A nanobody against a bacterial monooxygenase

The target is an antibiotic biosynthesis monooxygenase from a Flavobacteriaceae bacterium, possibly just one domain of it. Its site consists of two helical stretches and the loops beside them.

Target sequence: MHILNITFSVDPSVEEGFVSAVQQQIIPKLDHKSSLLRIHSDANTHPTFGLQIEFDSSSAVRDFKNIGLESIYQQLHTPFPNKWVSFATELEKLIP

Starting nanobody: EVQLVESGGGLVQAGGSLRLSCVASGITISNHLMAWYRQPPGNERDWVATIGRSWTAYADSVKGRFTVSRDNAKNTLYLQMNSLEPEDTATYYCWDFRSDIWGQGTLVTVSS

Every effect described here rests on a model's assessment of a predicted interface, so structures and outcomes alike are computed, not measured. Numbering runs sequentially along each chain and follows no antibody scheme.

On the target, one side of the site runs from S13 to K29 and the other from Q75 to K83. The binder's Y37 and T50 hydrogen-bond to the backbone of target T78 and P79, respectively, while its W47, W95 and W102 lie along the same stretch. Binder L33, W55 and F97 bridge the two sides. Each variant is built on the baseline, the best design so far, and compared with it.

The W55Y variant is predicted to form a far weaker complex than the starting design. In CDR2, W55 rests against target E16, G17 and F80, whereas with tyrosine the binder cannot be placed reliably. The smaller ring may cover too little of this surface.

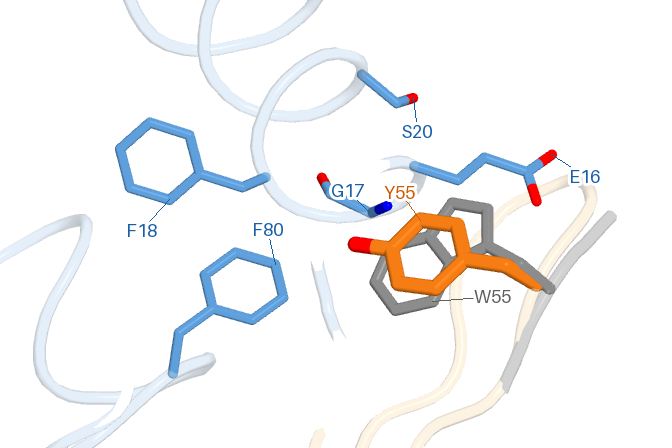
W55Y overlaid on the earlier design's pose, with the old side chain gray, the new one orange and target residues, including E16, G17 and F80, blue. Dashes in these pictures mark polar contacts in a single prediction; the text follows the consensus of the predictions, so the two can differ.

With W55Y and F97H together, the binder is expected to hold the target far more loosely. F97, in CDR3, lies against target Q25, Q75 and P79, and the variant has no dependable binding geometry. Histidine is more polar, but W55Y is already damaging alone, so the effect of F97H is unknown.

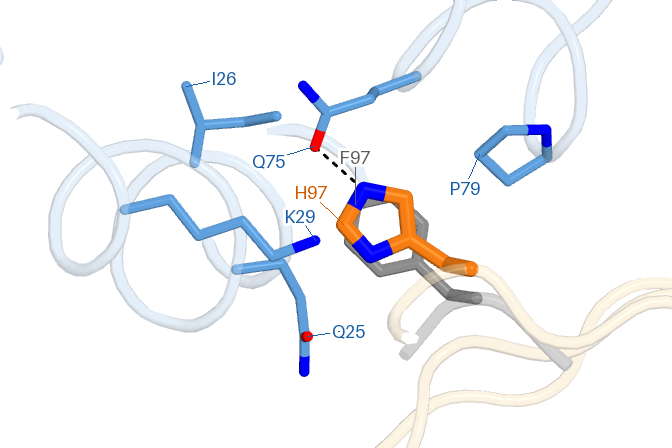
F97H beside target Q25, Q75 and P79.

Between L33F and the baseline, predicted binding strongly favors the baseline. L33, in CDR1, fits against target A21 and P79. With phenylalanine no convincing complex emerges, perhaps because a rigid ring is hard to accommodate in the leucine's place.

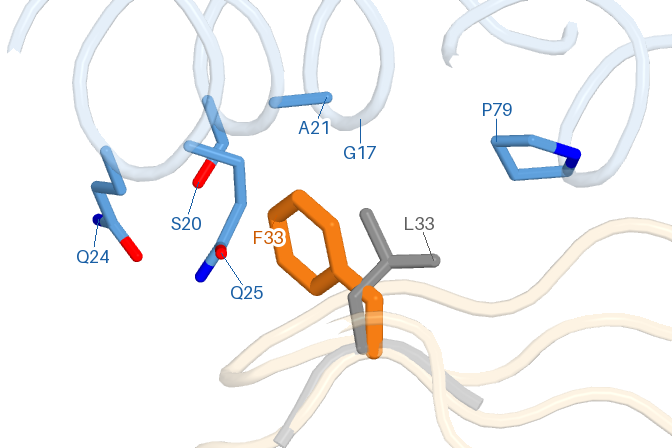
L33F with target A21, Q25 and P79.

After F97V, the computed affinity is much lower. The ring that met target Q25, Q75 and P79 is gone, and the binder's position becomes uncertain. Valine is probably too short to span the two helices.

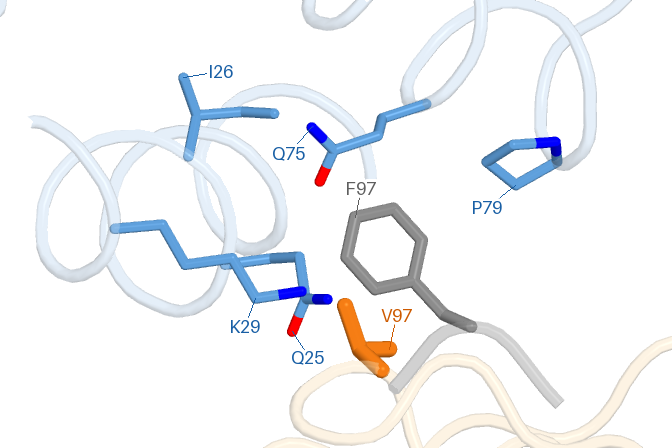
F97V near target Q25, Q75 and P79.

Against the baseline, H32D is predicted to make a better binder. Neither histidine nor aspartate at this CDR1 position keeps a steady contact with the target, so the contacts do not explain the gain. H32D is carried forward.

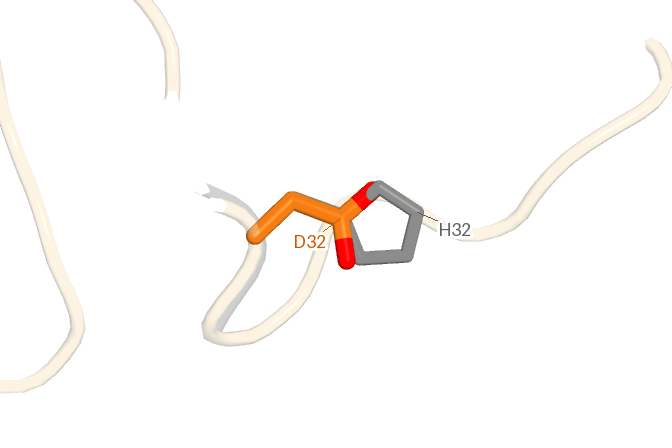
H32D, with no target residue near enough to be drawn.

With L33V, modelled binding goes down. In this baseline the leucine leans on target P79, while valine only grazes P79 and Q25. Being a carbon shorter, it likely leaves the packing loose.

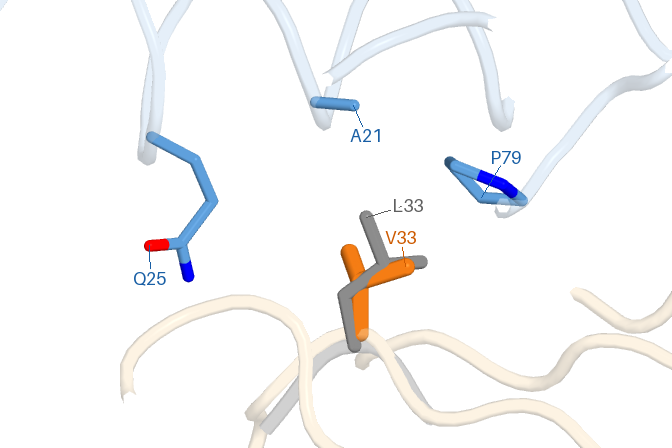
L33V facing target A21, Q25 and P79.

The complex with the W95Y variant is predicted to be much less tight than the baseline's. W95, in CDR3, covers target T78 and P79, and tyrosine yields no trustworthy arrangement. Proline packs well against aromatic faces, and the broad indole may be needed to cover its neighbor too.

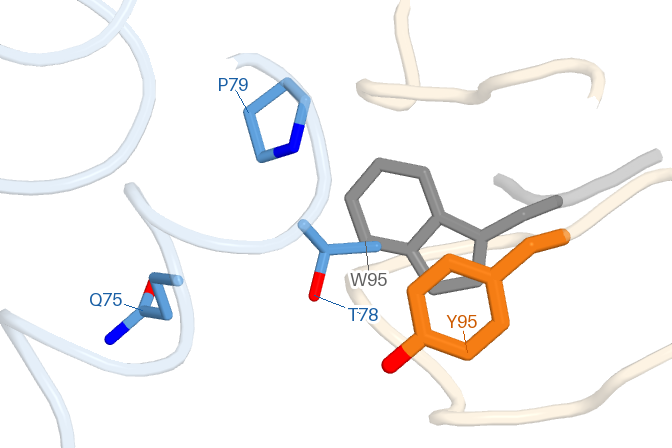
W95Y next to target Q75, T78 and P79.

Given F97M and R98I, the binder is expected to grip more loosely. Methionine keeps the phenylalanine's contacts with target Q25 and Q75 and adds A21. Binder R98 had no steady partner, and isoleucine merely brushes target Q25 and K29. These contacts offer no clear cause, and the two edits cannot be separated.

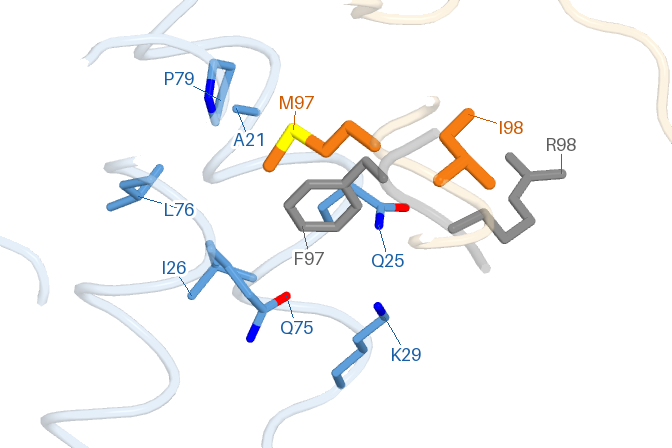
F97M and R98I with target A21, Q25, K29 and Q75.

Comparing T50I with the baseline gives the baseline a large predicted advantage. T50, in CDR2, touches target P79 and hydrogen-bonds to its backbone, while the variant finds no settled placement. Isoleucine lacks the hydroxyl and adds bulk, which could leave a buried backbone group without a partner.

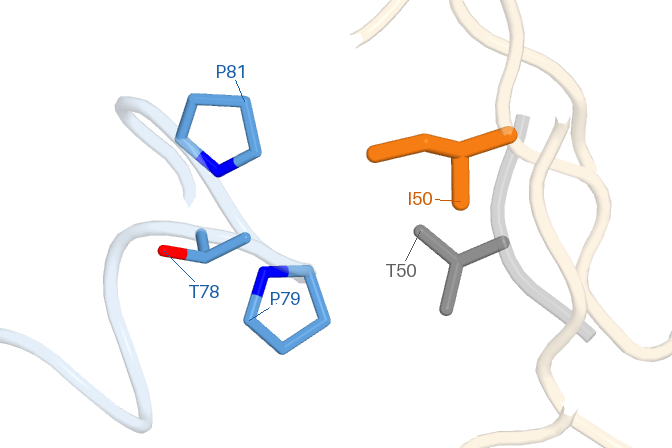
T50I beside target T78, P79 and P81.

After W55P and R98N, the modelled affinity is far lower, and no reliable complex is found. Binder R98 had no lasting contact, so losing the tryptophan over target E16, G17 and F80 is the likelier cause, though the pair does not prove it. Proline may also distort CDR2.

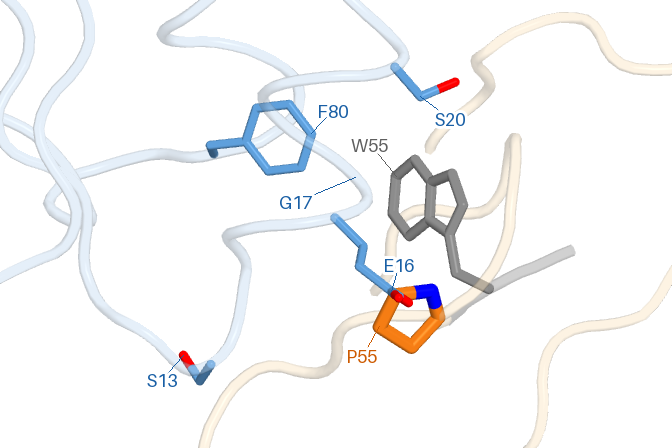
W55P near target E16, G17 and F80.

A57H is predicted to leave the nanobody a far better binder. The CDR2 alanine hardly reaches target V14. Histidine sits against V14 and hydrogen-bonds to the backbone of target S13 and G17, as suits a ring that can both donate and accept. This apparently outweighs a lost contact between binder W47 and target K83. A57H joins H32D in the baseline.

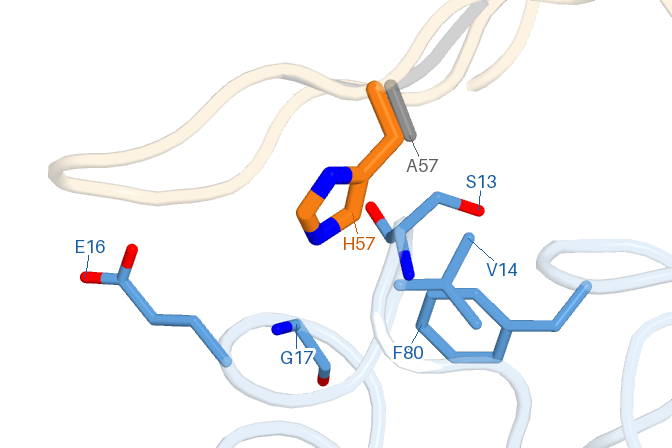
A57H among target S13, V14 and G17.

With S54N, computed binding stays about where it is. Serine and asparagine both just skim target E16, so this exchange of neutral polar groups at the rim seems to matter little. The baseline keeps S54.

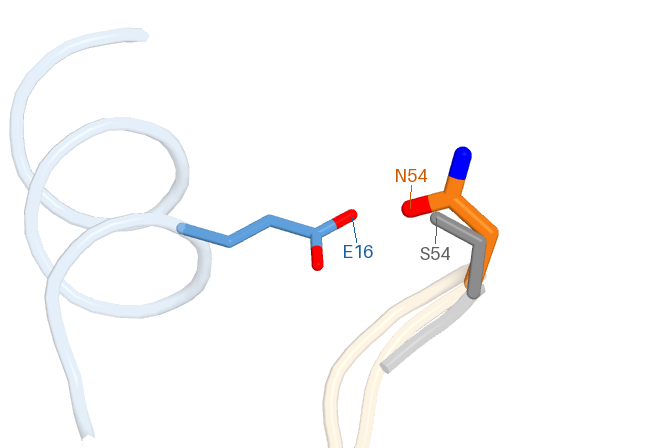
S54N beside target E16.

The L33S variant forms a much weaker predicted complex than the baseline. Leucine contacts target A21 and P79, whereas serine leaves the binding mode unresolved. A small polar group is presumably a poor match for these nonpolar partners.

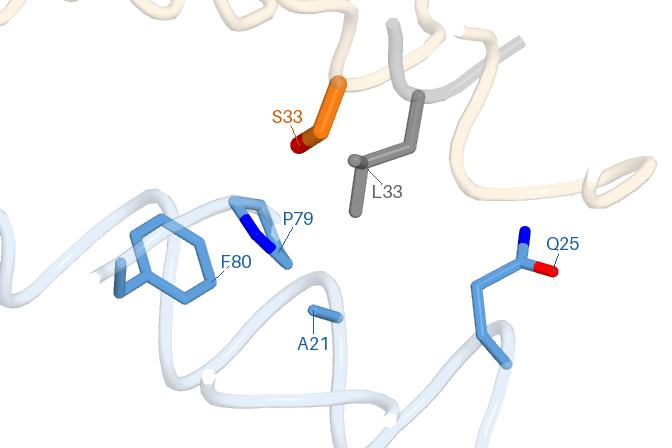
L33S with target A21, P79 and F80.

Carrying S54D and H57A, the binder is expected to bind far more loosely. Where serine only grazed target E16, aspartate puts a like charge close to it. Alanine gives up the hydrogen bonds to target S13 and G17 and most of the contact with V14, although binder W47 regains target K83. Undoing A57H could explain the drop alone, and repulsion may add to it.

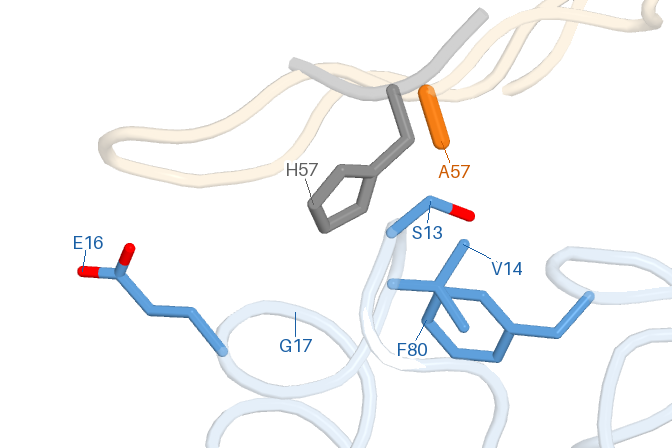
H57A near target S13, V14 and G17.

For L33F with W55Y, the predicted advantage goes to the baseline. Binder F33 trades target P79 for G17, S20 and F80 while keeping A21. Binder Y55 keeps target G17 and F80 but loses E16 and S20, including a hydrogen bond that W55 makes to S20 in this baseline. Elsewhere, binder F97 gains target L76 and P79, and binder R98 bonds through its backbone to target K29, but binder H57 loses its hydrogen bonds. The new contacts seem not to repay the disruption around CDR2.

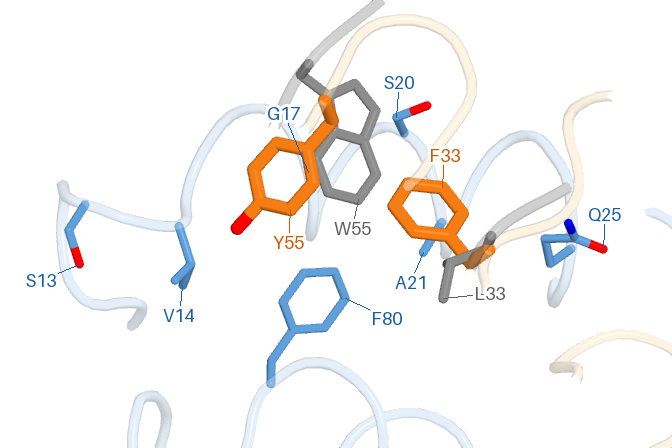
W55Y and L33F with target G17, S20, A21 and F80.

After L33I and F97M, the predicted affinity is higher. Isoleucine keeps target A21 but releases P79, while methionine retains target Q25 and Q75 and adds A21 and P79. Binder W47 also gains a hydrogen bond to the backbone of target P79, and binder R98 settles against target Q25. The flexible methionine may fill space that isoleucine leaves, but neither edit can be credited alone. Both are kept.

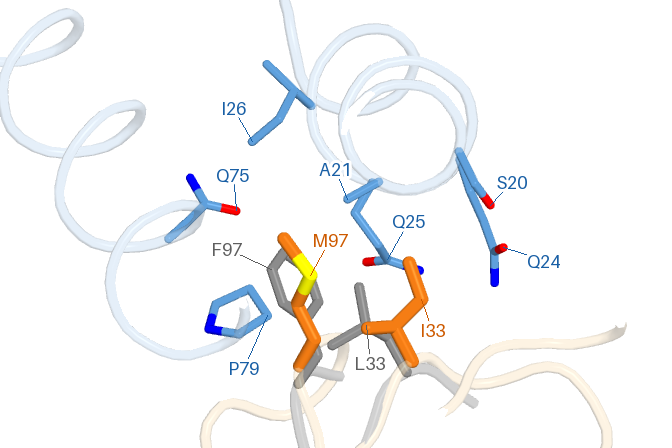
F97M and L33I among target A21, Q25, Q75 and P79.

The best design overall carries H32D, L33I, A57H and F97M, and is predicted to bind far better than the start.

Final sequence: EVQLVESGGGLVQAGGSLRLSCVASGITISNDIMAWYRQPPGNERDWVATIGRSWTHYADSVKGRFTVSRDNAKNTLYLQMNSLEPEDTATYYCWDMRSDIWGQGTLVTVSS

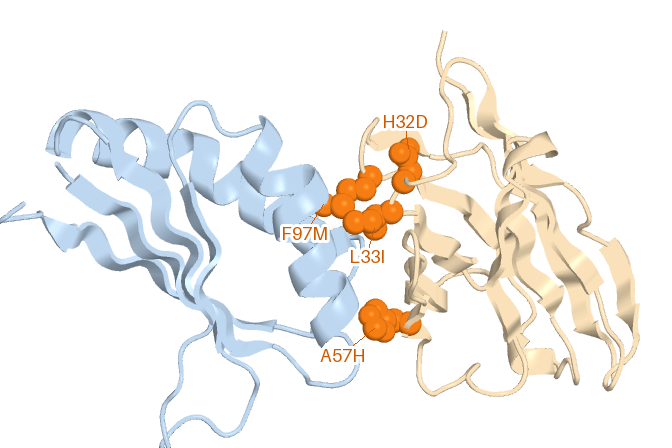
The whole final complex, with the target pale blue, the binder pale orange and the side chains that differ from the start as orange spheres.

The predictions favor a binder that surrounds target T78 and P79 with aromatic surface and hydrogen-bonds to their backbone. Binder Y37, W47, T50, W95 and W102 do this work, with tyrosine at 95 and isoleucine at 50 both strongly disfavored. Across the site, they favor tryptophan at binder position 55, over target G17 and F80, and histidine at 57, reaching the backbone of target S13 and G17.

Between the two sides, the preference is for a medium-sized aliphatic residue at binder position 33 and a hydrophobic residue with reach at 97, the best pair tried being isoleucine and methionine with R98 retained. Aspartate at 32 is favored without an evident contact, and 54 accepts serine or asparagine. The predictions argue against short, polar or aromatic side chains at 33, smaller residues at 55, valine at 97 and, more tentatively, a negative charge beside target E16.